Mutating a minibinder against a Saccharophagus degradans histidine kinase

The surface covered by the binder combined a stretch of methionine, leucine and isoleucine side chains with exposed backbone, flanked by an arginine and an acidic patch. It belonged to a histidine kinase from Saccharophagus degradans, possibly represented here by just one domain.

Target sequence: MDVVAEVSKQELKQWLVENIGRMLIMSYDDIDCSAHLTELGMDSQETLSLLGQMEDWLGIRFPASMSEELGSINELVDSISNLYK

Starting minibinder, 93 residues: SRLSEEEIEELVDEFQEEFNENAEPQFEEEVDPDDEDEFDVFFRRTLKTFKRRLKRLLEGVDLDEEEIDEIVDRRADDFTGVLIELYEEERRQ

In silico complex, binder last:
Amino acid sequence: MDVVAEVSKQELKQWLVENIGRMLIMSYDDIDCSAHLTELGMDSQETLSLLGQMEDWLGIRFPASMSEELGSINELVDSISNLYK
Amino acid sequence: SRLSEEEIEELVDEFQEEFNENAEPQFEEEVDPDDEDEFDVFFRRTLKTFKRRLKRLLEGVDLDEEEIDEIVDRRADDFTGVLIELYEEERRQ
């Protein structure tokens, strides 16, 4: 479980970087994982779409509060990881 | 910050070159050249993103909104030509 949890964080982060990069037409290397999603250039519709795609990928449903407390990729990874604890 | 007209052109040129370089592999990956609906979806999404990102880039420059919109519209027309050329090249192959 602990090993799976660490792989899950790395996989979550990689998935987010790749999908945000595709959405924003940005090089993955240019994506600052500590910047707020709005500072990267995401709007609210793109953010909700991203969360929905992530729910479908993981096979879970996120709490409604998650969309209201979004910040950076790193913070989102931590929030999602805490759902499995 | 205050930039000269030449510096603004360089900023926009660098943005557009980088955007084109990132969009081309996504086009190759996402669009079947025999599927006009996939091209239309890719085109509309990518053009919208191009305009939004360029407008945000220019909001940090000492230009009024009308000047920004004119630059964005002109460069979006140029980008439309890039996407159409990519599509036509893929269909010819």

All structures and binding outcomes described here were computed rather than measured. Each round mutated the best design so far, called the parent sequence. Residues belong to the binder unless marked as the target's.

Round 1 tried Q26M's position and two others, as Q26->M + E30->V + R53->V. In helix 1, Q26 hydrogen-bonded to the backbone of target R22, a residue E30 only grazed. In helix 2, R53 bonded to the backbone of target L24 and I25. With these mutations, the binder likely ranked far below the parent sequence. No reliable pose emerged, perhaps because neither replacement for Q26 or R53 could donate a side-chain hydrogen bond.

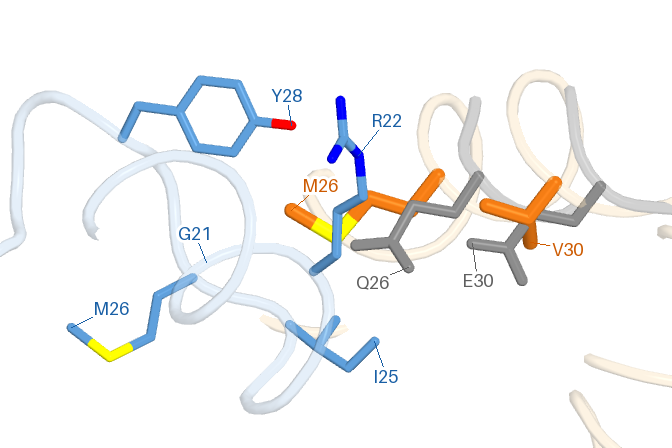
Q26->M and E30->V near target R22, I25 and M26, with old side chains gray, new ones orange and target residues blue. These views use one predicted model apiece and draw its polar contacts as dashes; a bond that most other predictions lack is treated as absent in the text.

Round 2 made F19->L + E30->N in helix 1, where F19 rested on target I25 and E30 brushed target R22. Of the two designs, the better predicted binder was the parent sequence, by far. Both replacements kept similar contacts, but backbone bonds rearranged and R53 lost target I25 and M26. The smaller leucine may have shifted the fit.

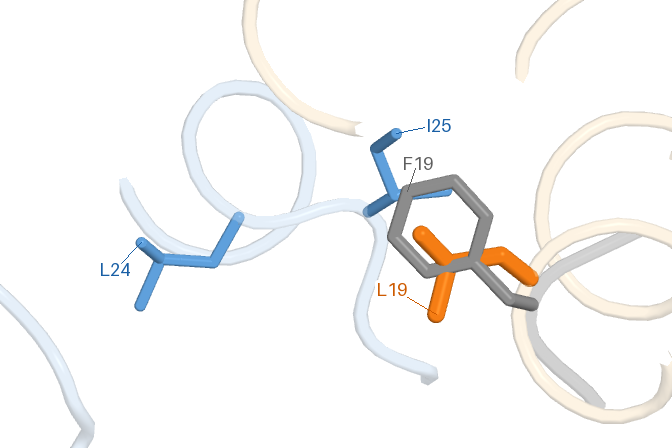
F19->L beside target L24 and I25.

Round 3 introduced R45->Q + R52->F in helix 2. R45 bonded to the backbone of target R22, while R52 bonded to that of target G41 and formed salt bridges with target D43 and E46. According to the prediction, the pair made the binder much worse at holding the target. Q45 grazed target E46, and F52 lay against target L40 and G41. Removing positive charge beside the acidic patch probably hurt, although K48 now paired with target E46.

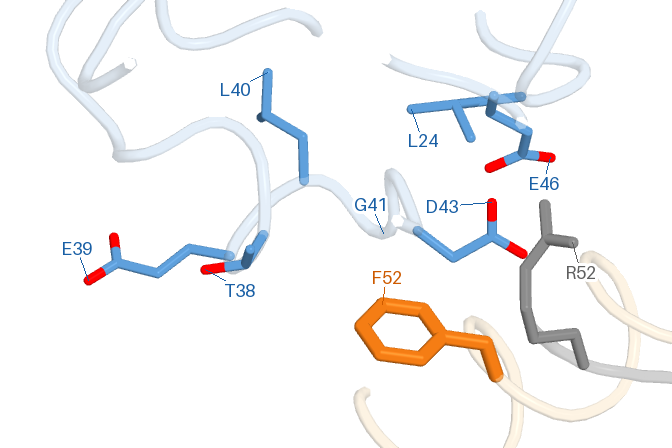
R52->F near target L40, G41, D43 and E46.

Round 4 tested Q26->D + R53->V, replacing the hydrogen-bond donors to the backbone of target R22, L24 and I25. The variant was predicted to rank far below the parent sequence. It could not be placed reliably, suggesting again that one or both original side chains mattered.

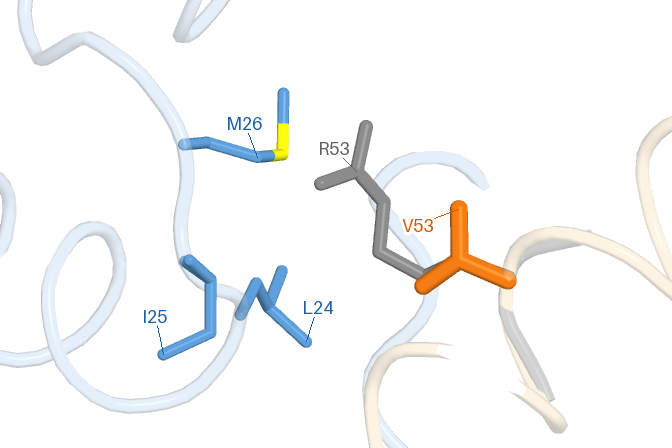
R53->V overlaid on the parent sequence's pose, near target L24, I25 and M26.

Round 5 applied R45->F + R52->K to the arginines that reached target R22 and the acidic patch. Between parent sequence and variant, the better modelled binder was the variant, which became the new parent sequence. F45 settled against target M23 and I25, while K52 kept the bonds to target G41 and E46. R56 also reached the backbone of target E39. The pair plausibly added hydrophobic packing while preserving a useful charge.

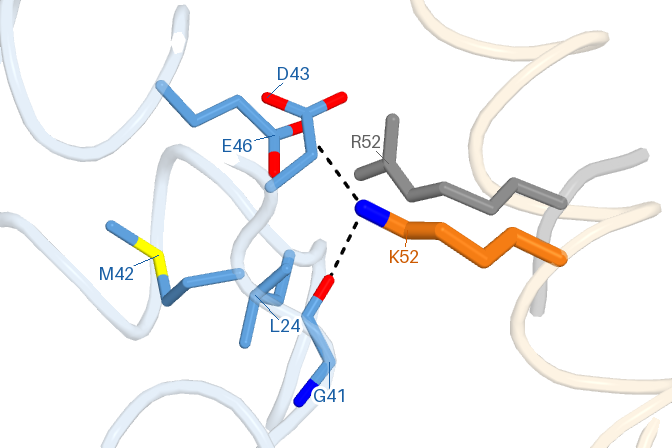
R52->K near target G41, D43 and E46.

Round 6 combined Q26->G + K52->R. Q26 held target R22, and K52 engaged target G41 and E46. The prediction was a much weaker hold on the target. G26 made no lasting contact, while R52 paired with target D43 and E46 without the bond to target G41. Losing the glutamine side chain was a likely cause, though it was not tested alone.

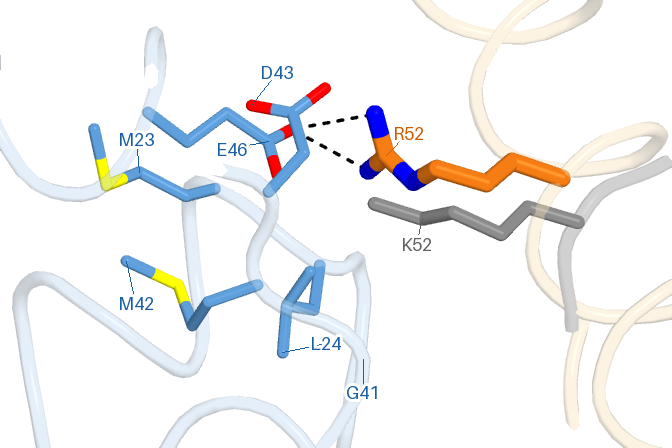
K52->R beside target G41, D43 and E46.

Round 7 tried N22->D + R53->N. N22, in helix 1, lay against target I25 and M26, which R53 also contacted. With this pair, the binder likely ranked below the parent sequence. D22 added a backbone bond to target S27, and N53 bonded to target L24 but left target I25 and M26. Asparagine may have been too short, or aspartate poorly suited to its greasy surroundings.

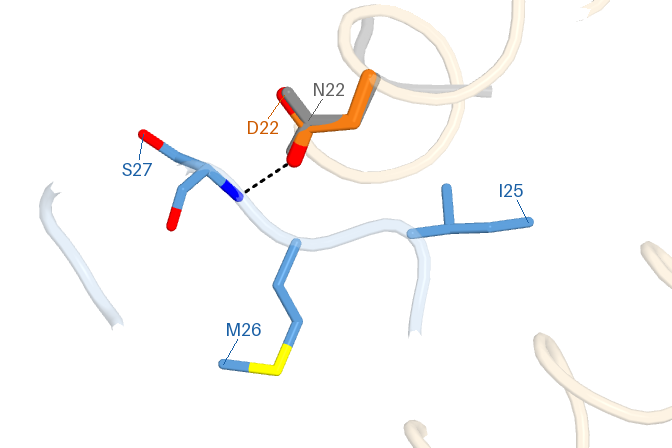
N22->D beside target I25, M26 and S27.

Round 8 made N22->T + E29->P in helix 1. N22 touched target I25 and M26, and E29 formed a salt bridge with target R22. Of the two designs, the parent sequence was by far the better computed binder. T22 retained the packing, but the salt bridge vanished, as did the bond from Q26 to target R22. Proline may have distorted the helix near Q26.

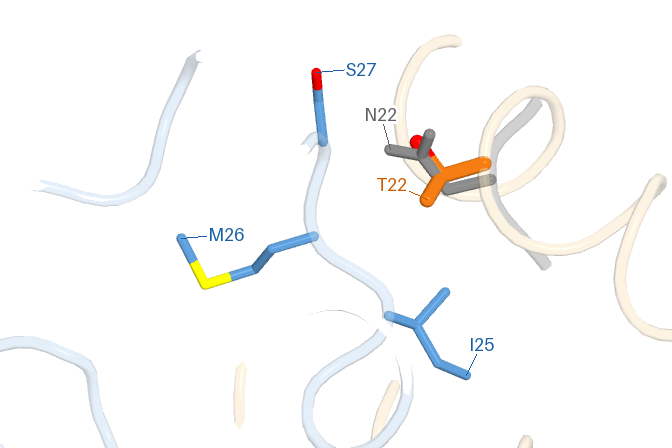
N22->T beside target I25, M26 and S27.

Round 9 introduced E30->N + F45->I. In this parent sequence, E30 formed a salt bridge with target R22, and F45 covered target M23 and I25. According to the prediction, the mutations weakened the binder's hold. Neither replacement kept a steady contact, presumably because asparagine lacked the charge and isoleucine the reach.

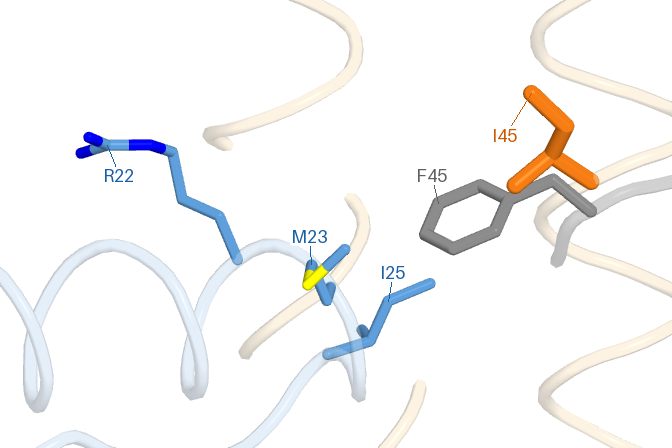
F45->I near target R22, M23 and I25.

Round 10 tested E18->K + N22->V + T46->S. E18, in helix 1, sat near the like-charged target D30, N22 touched target I25 and M26, and T46, in helix 2, met target I25. The variant was expected to rank above the parent sequence, and all three mutations were carried forward. V22 extended its packing to target S27, K18 had no stable partner, and S46 only skimmed target I25. Relief of repulsion or a more hydrophobic position 22 could explain the gain.

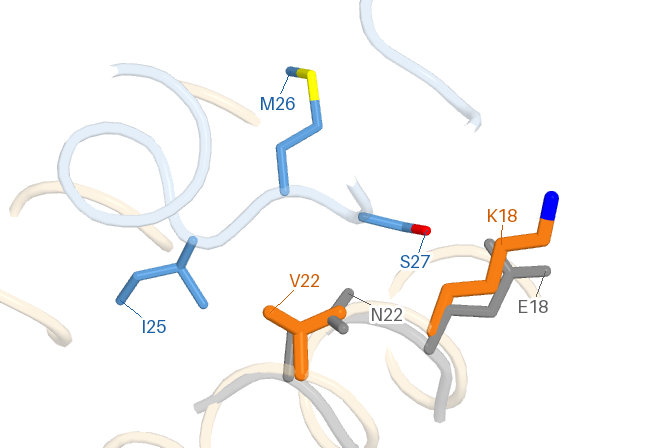
N22->V and E18->K, with target I25, M26 and S27.

Round 11 made D34->N + L86->V, in a loop and helix 3, where neither residue steadily touched the target. Between variant and parent sequence, the prediction favored neither, so the parent sequence stayed. The replacements were equally uninvolved at the interface.

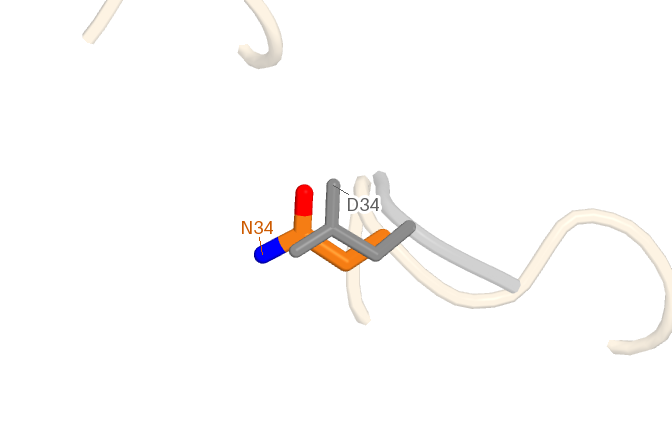
D34->N, with no target residue close enough to draw.

Round 12 tried N20->D + E24->A + G60->K, at positions in helices 1 and 2 without lasting target contacts. The modelled hold was about the same, and the mutations were not kept. The new residues found no partners, and R56 let go of target E39 at little apparent cost.

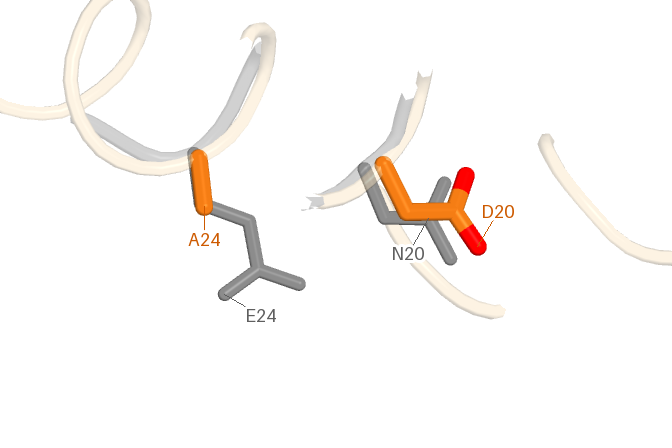
N20->D and E24->A, with no target residue nearby.

Round 13 paired G60->K + E67->L, in helices 2 and 3, both off the interface. With these, the binder likely ranked alongside the parent sequence, which was retained. Neither replacement engaged the target, and R56 again lost target E39, suggesting that this contact was dispensable.

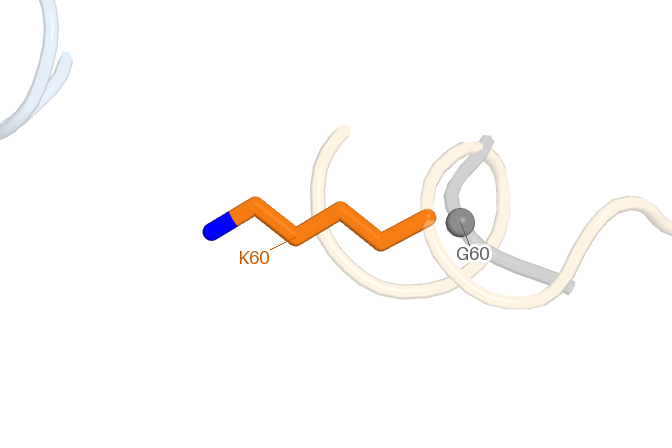
G60->K, with no target residue in drawing range.

Round 14 combined E24->A + R56->H + G60->K. Only R56, in helix 2, had steady contacts, with target T38, E39 and G41. Neither design emerged as the better predicted binder, so the parent sequence stood. H56 still reached target E39 and G41, K60 grazed target E39, and K18 paired with target D30. This edge of the interface seemed tolerant.

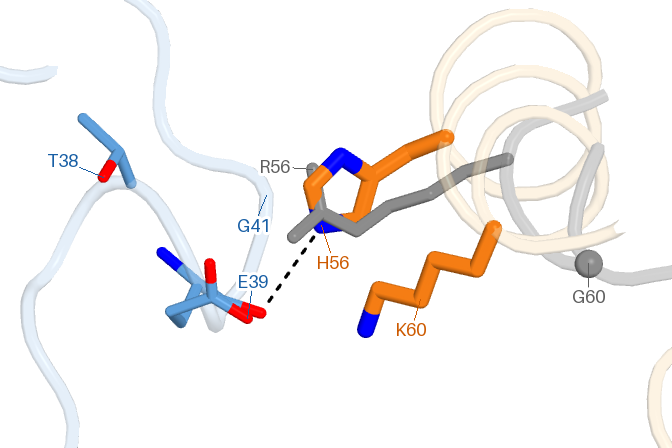
R56->H and G60->K near target T38, E39 and G41.

Round 15 introduced S46->K + K48->E + R53->K in helix 2. S46 skimmed target I25, K48 had no steady partner, and R53 contacted target L24, I25 and M26. According to the prediction, the binder became far worse at holding the target. Without a dependable pose, contacts could not explain why, though lysine lacks arginine's broad hydrogen-bonding group.

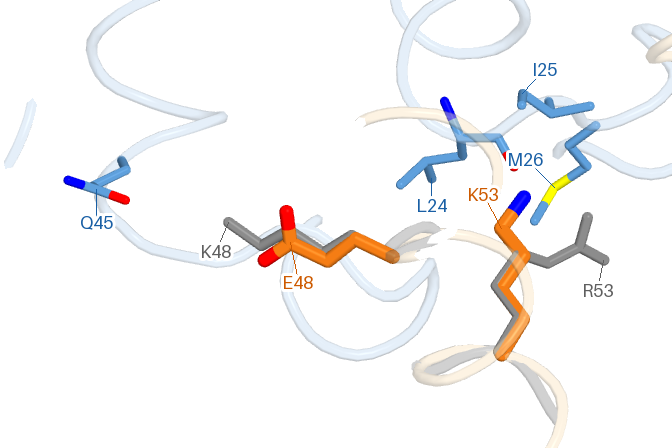
R53->K and K48->E overlaid on the parent sequence's pose, with target L24, I25, M26 and Q45.

Round 16 tested F19->W + F45->L. Both phenylalanines pressed on target I25, and F45 also on target M23. The variant likely ranked below the parent sequence in predicted binding. W19 still met target I25, but L45 had no stable contact and T49 lost target I25. Like isoleucine, leucine seemed unable to span the gap that the ring had filled.

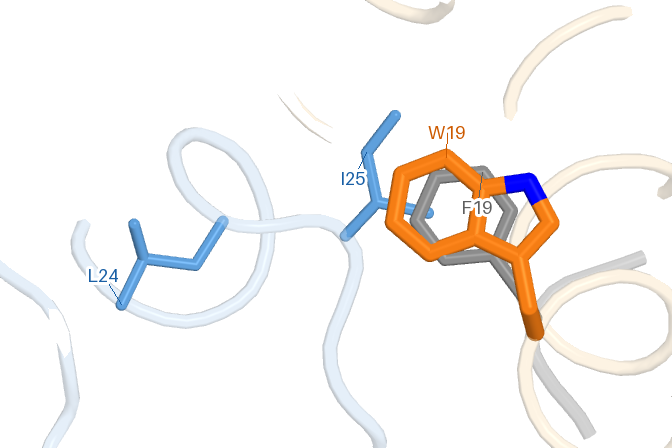
F19->W beside target L24 and I25.

Round 17 made Q26->S + K48->L + T49->D. Q26 held target R22, K48 lacked a lasting contact, and T49, in helix 2, rested on target L24 and I25. Of the two designs, the better computed binder was the parent sequence, by a wide margin. The variant had no trustworthy pose. Serine may have been too short, and aspartate costly to bury against hydrophobic residues.

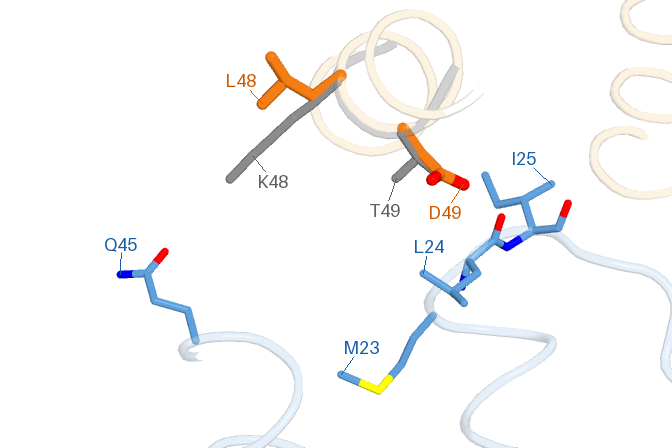
T49->D and K48->L overlaid on the parent sequence's pose, with target M23, L24, I25 and Q45.

The best design came from round 10 and carried E18->K + N22->V + R45->F + T46->S + R52->K. It was predicted to bind far better than the starting design, with a confidently modelled interface.

Final sequence: SRLSEEEIEELVDEFQEKFNEVAEPQFEEEVDPDDEDEFDVFFRFSLKTFKKRLKRLLEGVDLDEEEIDEIVDRRADDFTGVLIELYEEERRQ

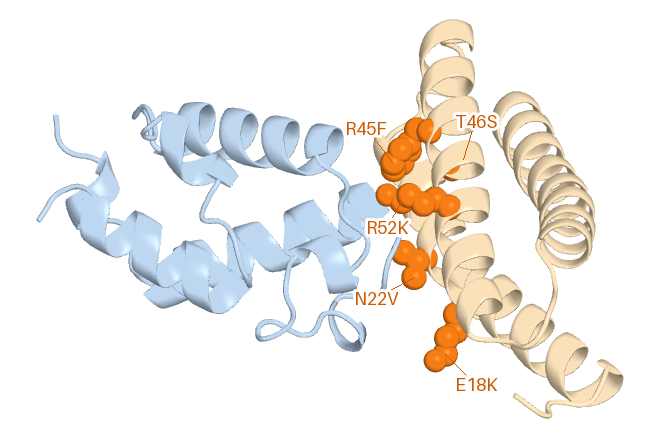
The final complex, with the target pale blue, the binder pale orange and side chains that differ from the start as orange spheres.

The predictions favor a binder that surrounds target I25 and its neighbors with uncharged packing residues: phenylalanine at 19 and 45, valine at 22 and threonine at 49. Around these, they favor Q26 and R53 as hydrogen-bond donors to the target backbone, lysine at 52 facing target E46, and glutamate near target R22, but probably no acid at 18 near target D30. Position 56 and the sites tested outside the interface appeared more forgiving. Because mutations came in groups, individual preferences remain inferences. The predictions argue against replacing Q26 or R53, using smaller aliphatic residues at 19 or 45, removing the charge at 52, placing proline at 29, or putting aspartate at 22 or 49 against the hydrophobic patch.